The binder covers a surface built from β-strands and adjoining loops, where acidic side chains lie beside hydrophobic patches. This surface belongs to a YwqK family antitoxin from a Streptomyces toxin-antitoxin system, and the binder is a 120-residue nanobody. All structures and binding effects are computational predictions, with no experimental measurement behind them.

Target sequence: MRIDVDDPELDVGIDQSLIRQGRPFTGETVETDPRTGQVVAVTTYAEGLEDGPARAWYSDGTDRAEGQCRRGIPYGRWRDWHQNGRLAVEKEYGARGTVRSIKKWSESGELIDDRTFDA

Starting nanobody: EVQLVESGGGVVQPGGSLRLSCAASGFWFGNPFKYWYRQAAGIERELIARIRSERHTKYVDSVKGRFTISRDNSENTMYLQMNSLRAEDTGLYYCAKANSSKNEPDPVIWGQGTLVTVSS

Here is the predicted structure of the unmutated complex.
């Protein structure tokens, strides 16, 4: 099930989980640019928590971000792009949603941050 | 691991206006609900406004008609426009987002706060 974030029955529970019609939501939410109708974000939920793919776009439809969550926690590789289409940020998440590594690039493509984190 | 940073606080006379901003360090993934809270000295932090989209906002009675919460659906920024400010609006203002993680002890992620002082 895919619903817009403007869906009038969308709400949050006491624990801040996403609720629709009084039940934890399972499906996808869509955000759109109200001026253009362009989809700018799609997020996947299971039982009120982020679970599965997440993607975002700039208002002109170019890629902005992508990654995935499990039970509300980001994991694996996440990428953000500059509006010019060049990679801006790449993160690798480990167990429990900790950032294991991060790389950042300038709009001209220059590597400006490259860090690895261990316990 | 979204970090939230508020700005735009300051000193203003009664009847004046301020615009607060809340910037996120990364894209606002997940639960679309975002909040403004405030805390006066010696009082518990109070929810004052909620937004999930520009069409779906809620306010406590004490700020209705004076404050407007907004966000850009494609940006990492949320705003609070405060008009007709009163002395009782003085306090530390926080932005917050819903934390959907089932394993998190705190259901809301907070910023550091920005101070608003309304004095004549």
């Amino acid at each position: 099930m895919r619903i817009d974030v403007d869906d009038p029955e969308l709400d949050v529970g006491i624990d801040q989980s996403l609720i629709r019609q009084g039940r934890p939501f399972t499906g996808e939410t869509v955000e759109t640019d109200p001026r253009t109708g362009q989809v700018v974000a799609v997020t996947t939920y299971a039982e009120g928590l982020e679970d599965g793919p997440a993607r975002a776009w700039y208002s002109d439809g170019t890629d902005r971000a992508e990654g995935q969550c499990r039970r509300g926690i980001p994991y694996g590789r996440w990428r953000d792009w500059h509006q010019n289409g060049r990679l801006a940020v790449e993160k690798e998440y480990g167990a429990r949603g900790t950032v294991r590594s991060i790389k950042k690039w300038s709009e001209s493509g220059e590597l400006i941050d490259d860090r690895t984190f261990d316990a | 691991e979204v970090q939230l940073v508020e700005s735009g606080g300051g000193v203003v006379q009664p009847g004046g206006s301020l615009r607060l901003s809340c910037a996120a360090s990364g894209f606002w993934f997940g639960n679309p609900f975002k909040y403004w809270y405030r805390q006066a000295a010696g009082i518990e932090r109070e929810l004052i406004a909620r937004i999930r989209s520009e069409r779906h906002t809620k306010y406590v009675d004490s700020v209705k008609g004076r404050f407007t919460i907004s966000r850009d659906n494609s940006e990492n920024t949320m705003y609070l426009q405060m008009n007709s400010l009163r002395a009782e609006d003085t306090g530390l203002y926080y932005c917050a987002k819903a934390n959907s993680s089932k394993n998190e002890p705190d259901p809301v992620i907070w910023g550091q706060g920005t101070l608003v002082t309304v004095s004549s």

Numbering runs sequentially along each chain and follows no antibody scheme. Each candidate is built on and compared with the reference, meaning the best design so far.

## Candidate 1: A98L

Ala98, in the binder's CDR3, rests against target Gln16. Relative to the starting reference, A98L is predicted to bind worse. The model finds no reliable placement for this candidate, so crowding by the larger leucine is only a possibility.

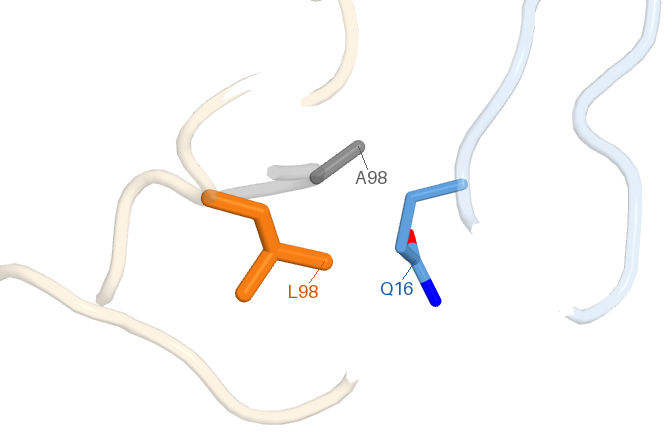
A98L, with the old side chain in gray, the new one in orange and target Gln16 in blue. These views use one predicted model apiece and draw its polar contacts as dashes; a bond that most other predictions lack is treated as absent in the text.

## Candidate 2: A98P

A98P replaces the same alanine beside target Gln16. According to the model, it probably raises affinity, and the candidate becomes the reference. Proline keeps the Gln16 contact, while binder Lys102 gains a salt bridge to target Asp15. The ring may restrain CDR3 in a suitable shape while adding little bulk.

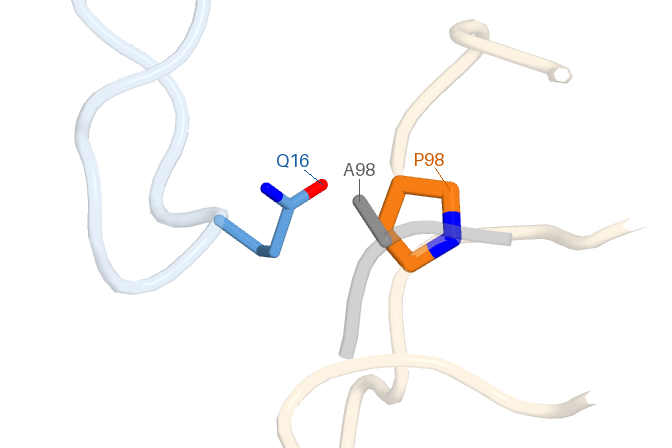
A98P beside target Gln16.

## Candidate 3: S100R

Binder Ser100, in CDR3, only grazes target Glu50 and Gly72. The binder with S100R is expected to roughly match the reference, which is retained. Arginine forms a salt bridge with target Glu50, hydrogen-bonds to the Gln16 backbone and lies against Leu49 and Gly72. Binder Phe27 and Phe29 lose packing, however, which may offset these gains.

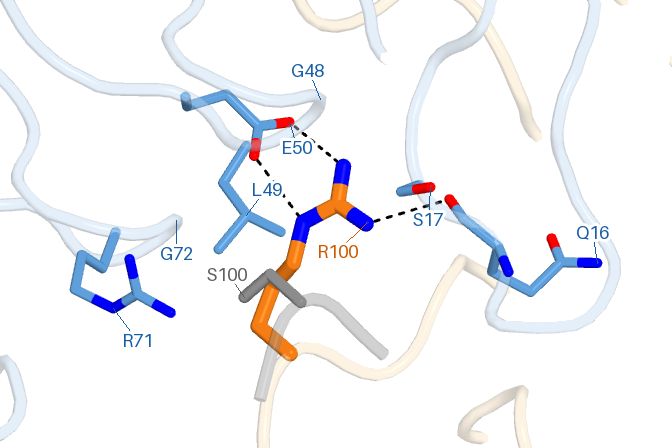
S100R near target Gln16, Leu49, Glu50 and Gly72, with the old binder superposed on the new pose.

## Candidate 4: R52F

Arg52, in CDR2, hydrogen-bonds to the backbone of target Val5, Asp7 and Leu10 and leans on Leu10. Under R52F, predicted binding is worse. Phenylalanine meets target Asp11 and Val12 instead, the binder shifts, and its Phe27 and Phe29 lose contacts. This stretch of target backbone probably needs a hydrogen-bond donor, which the ring lacks.

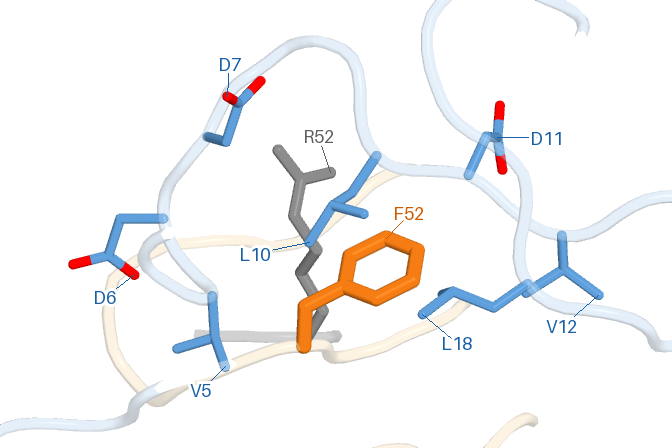
R52F among target Val5, Asp7, Leu10, Asp11 and Val12.

## Candidate 5: Y35T/P98S

Binder Tyr35, in CDR1, hydrogen-bonds to target Gln16, and both it and Pro98 pack against that residue. When Y35T/P98S is modeled, the complex is strongly destabilized. No dependable pose emerges. Smaller side chains may leave Gln16 unsupported, but the two effects cannot be separated.

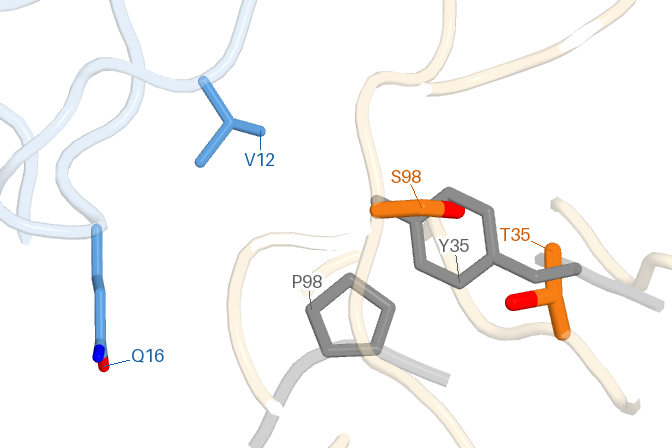
Y35T/P98S with target Val12 and Gln16.

## Candidate 6: R50K/N103G

Arg50 in CDR2 forms a salt bridge with target Asp11, and Asn103 in CDR3 hydrogen-bonds to the backbone of target Arg96. Against the reference, R50K/N103G is computed to bind worse. Lys50 preserves the bridge, but Gly103 makes no lasting contact and binder Lys102 loses its bridge to target Asp15. Glycine may loosen CDR3, although neither replacement is tested alone.

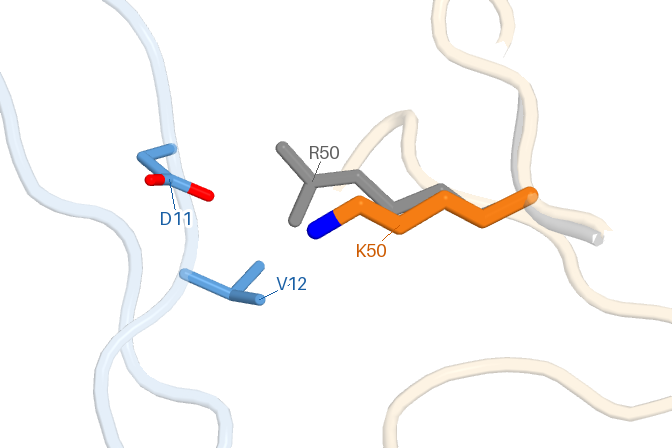
R50K beside target Asp11 and Val12.

## Candidate 7: R52K/N103Y

R52K/N103Y replaces two binder residues that bond to target backbone: Arg52 at Val5, Asp7 and Leu10, and Asn103 at Arg96. The model indicates that the pair probably boosts affinity, and both are carried forward. Lys52 keeps all three backbone partners and packs against Val5, while Tyr103 lies on target Ile73 and Arg96. The bridge from binder Lys102 to target Asp15 is lost. New packing at either site could explain the gain.

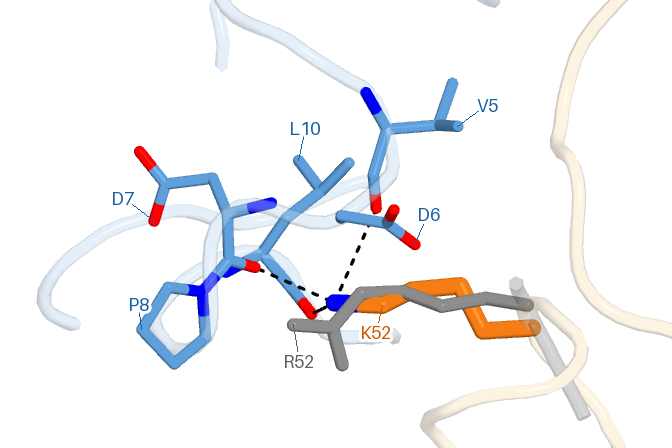
R52K with target Val5, Asp7 and Leu10.

## Candidate 8: S101N

Ser101, in CDR3, touches target Ile73. The binder with S101N is predicted to outbind the reference and takes its place. Asparagine maintains the Ile73 contact, and binder Lys102 gains a hydrogen bond to the backbone of target Asp15. The benefit may therefore come indirectly, through the shape of the loop.

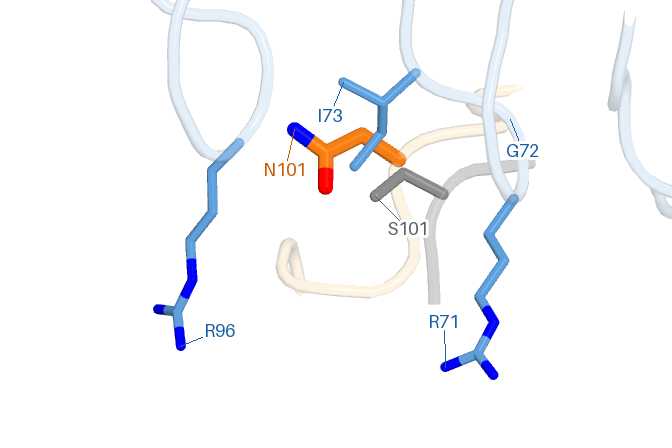
S101N near target Gly72, Ile73 and Arg96.

## Candidate 9: N101L

N101L exchanges the binder asparagine next to target Ile73 for a nonpolar residue of similar size. Under this replacement, modeled binding is far worse. Leucine reaches target Ile73 and Pro74, but binder Lys102 loses its bond to target Asp15, and binder Tyr103 leaves target Arg96. A polar residue here may help to position its neighbors.

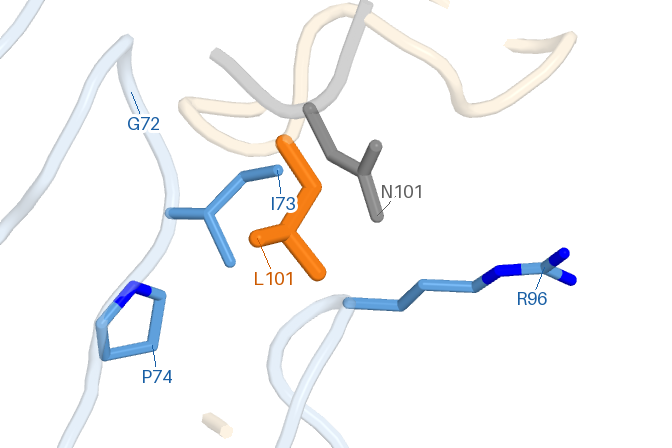
N101L near target Ile73, Pro74 and Arg96.

## Candidate 10: F33H/K52F

Phe33, in CDR1, covers target Asp11, Val12 and Leu18, while binder Lys52 bonds to the backbone of target Val5, Asp7 and Leu10. Modeling F33H/K52F greatly destabilizes the complex. In a shifted pose, His33 touches target Val12 and Gln16, and Phe52 trades the hydrogen bonds for packing against Val5, Val12 and Leu18. Binder Asn31 and His56 also lose bonds. The result echoes R52F, though the histidine may contribute.

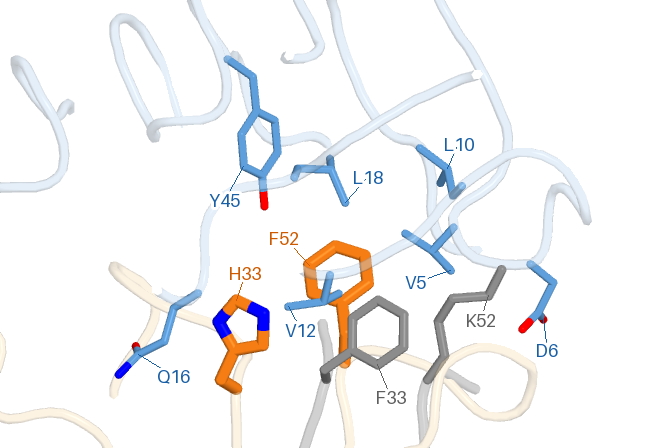
F33H/K52F among target Val5, Val12, Gln16 and Leu18.

## Candidate 11: P98L

Binder Pro98 sits against target Gln16. Compared with the reference, P98L is predicted to bind far worse. Leucine contacts target Val12 and Gln16, but binder Tyr35 loses its hold on Gln16 and binder Phe33 parts from target Leu18. Together with A98L, this suggests that leucine is too bulky for the site.

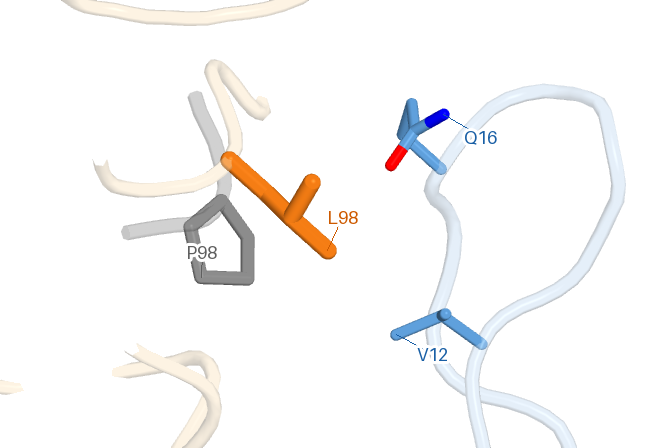
P98L beside target Val12 and Gln16.

## Candidate 12: R55K

Binder Arg55, in CDR2, forms a salt bridge with target Asp6. By the model's estimate, R55K probably leaves affinity unchanged, so arginine stays. Lysine makes the same bridge, suggesting that either positive side chain serves.

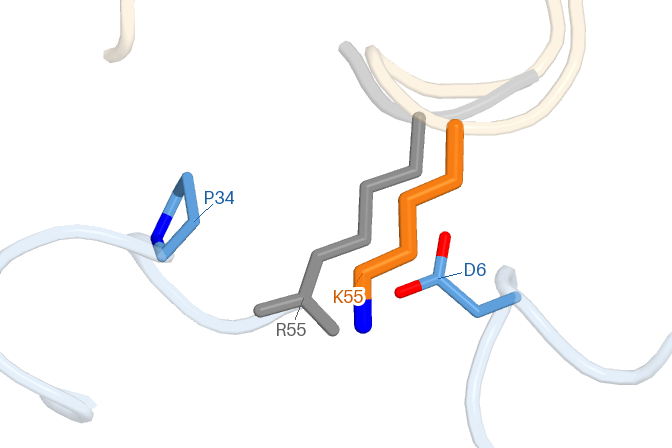
R55K with target Asp6 and Pro34.

## Candidate 13: G30Y/S53Y

The backbone of Gly30 in CDR1 hydrogen-bonds to target Tyr45, and Ser53 in CDR2 bonds to target Asp6. The binder with G30Y/S53Y is expected to fall far short of the reference. Tyr30 meets target Ala41 and Ala56, while Tyr53 touches target Val5, Asp6 and Glu31 and bonds to the Thr32 backbone. Binder Asn31 loses its bonds to target Gln16 and Tyr45. Added bulk at either position may dislodge CDR1.

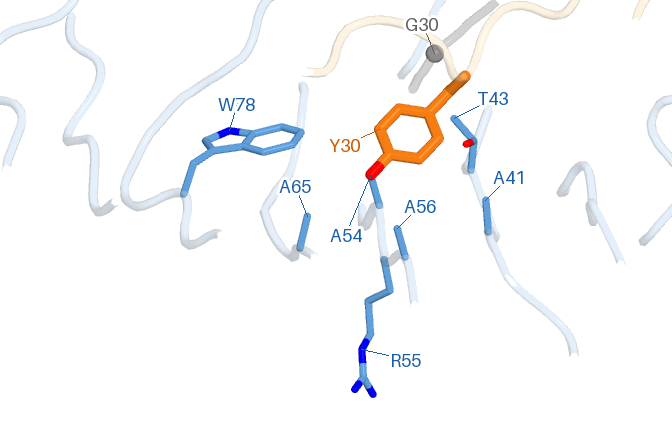
G30Y near target Ala41, Ala56, Ala65 and Trp78.

## Candidate 14: F27K

In the current reference, Phe27 of CDR1 has no persistent target contact. Under F27K, computed binding is essentially unaffected, and the replacement is not kept. Lysine rests on target Trp78 and forms a salt bridge with Asp80. The cost of desolvating the charges may cancel their attraction.

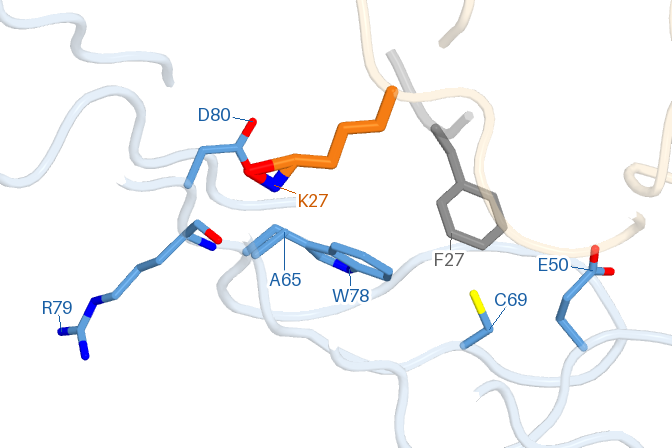
F27K beside target Trp78 and Asp80.

## Candidate 15: Y103N

Binder Tyr103 lies against target Ile73 and Arg96. When Y103N is modeled, the complex is about as stable as before, and tyrosine is retained. The restored asparagine merely brushes Ile73, so the tyrosine's packing appears dispensable. This hints that R52K drives the gain in candidate 7, although S101N has since altered the loop.

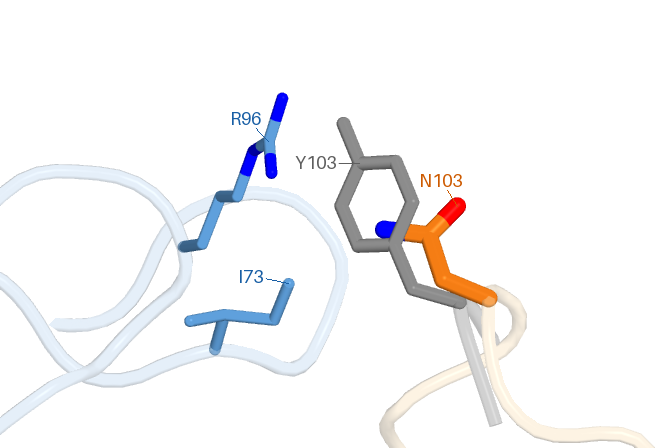
Y103N with target Ile73 and Arg96.

## Candidate 16: Y35L/P98S

Binder Tyr35 and Pro98 both contact target Gln16, the tyrosine also through a hydrogen bond. Set against the reference, Y35L/P98S is predicted to bind far worse. The binder cannot be placed with confidence. Leucine cannot supply the tyrosine's hydrogen bond, but P98S is shared with candidate 5 and could account for both losses.

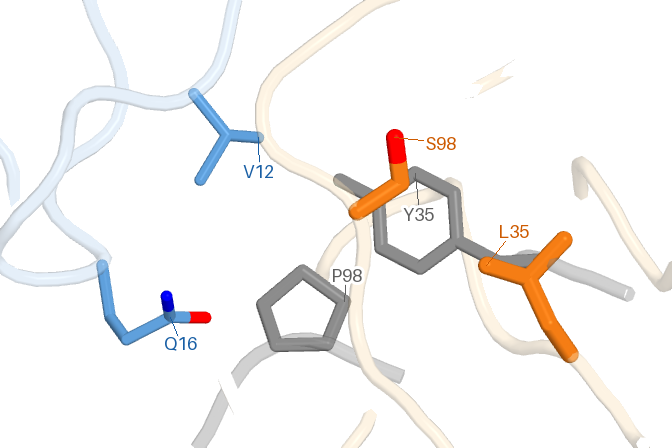
Y35L/P98S with target Val12 and Gln16.

## Candidate 17: Y103V

Y103V removes the binder ring that covers target Ile73 and Arg96. Per the model, it probably lowers affinity. Valine holds no stable target contact, while binder Phe27 picks up target Ala65. Lost packing alone does not explain the result, since asparagine is tolerated; β-branching may suit this loop poorly.

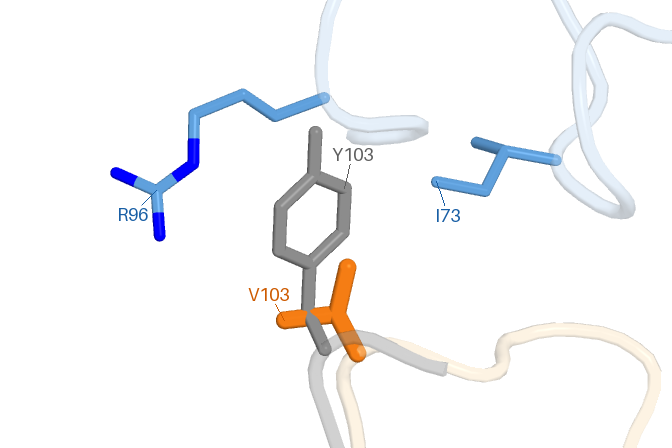
Y103V near target Ile73 and Arg96.

## Candidate 18: F27Y

F27Y adds a hydroxyl to binder Phe27, which lacks a consistent target partner. The resulting binder is predicted to roughly match the reference, which stands. Tyrosine settles against target Ala56 and Arg64, and binder Phe29 gains contact with target Ala54. As with lysine, extra contacts here seem to add little.

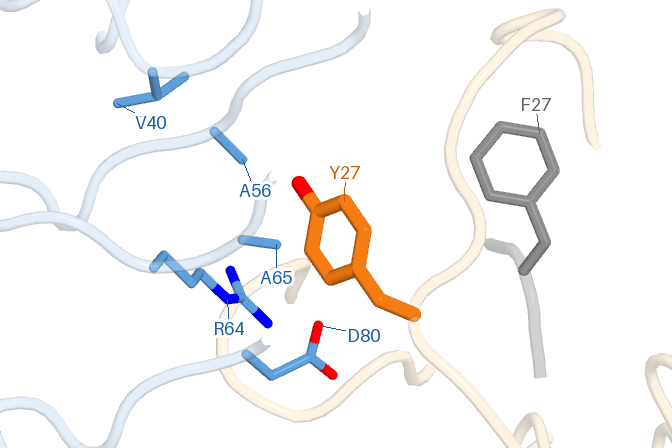
F27Y near target Ala56 and Arg64, with the old binder superposed on the new pose.

## Final design and interface preferences

The best design of the series carries R52K/A98P/S101N/N103Y and is predicted to bind far better than the starting nanobody, with a confidently modeled interface.

Final sequence: EVQLVESGGGVVQPGGSLRLSCAASGFWFGNPFKYWYRQAAGIERELIARIKSERHTKYVDSVKGRFTISRDNSENTMYLQMNSLRAEDTGLYYCAKPNSNKYEPDPVIWGQGTLVTVSS

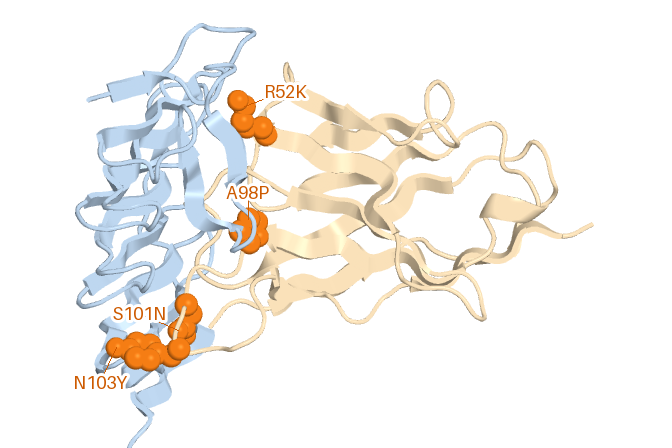
The final complex, with the target in pale blue, the binder in pale orange and side chains that differ from the start as orange spheres.

The predictions favor a CDR2 that offers positive charge and hydrogen-bond donors to the target's acidic N-terminal segment: Lys52 for the backbone of Val5, Asp7 and Leu10, Arg50 for Asp11, and Ser53 with arginine or lysine at 55 for Asp6. In CDR1, the favored designs retain Gly30 and Asn31 at target Tyr45, Phe33 over Val12 and Leu18, and Tyr35 at Gln16, although none of these is varied alone.

In CDR3, the predictions favor a compact proline at 98 beside target Gln16, a polar asparagine at 101 beside target Ile73, and tyrosine or asparagine at 103. Binder positions 27 and 100 tolerate the replacements tried without benefiting. The modeled results argue against phenylalanine at 52, leucine at 98 or 101, valine at 103, and paired tyrosines at 30 and 53. Added hydrophobic contact is disfavored where it comes at the expense of existing hydrogen bonds.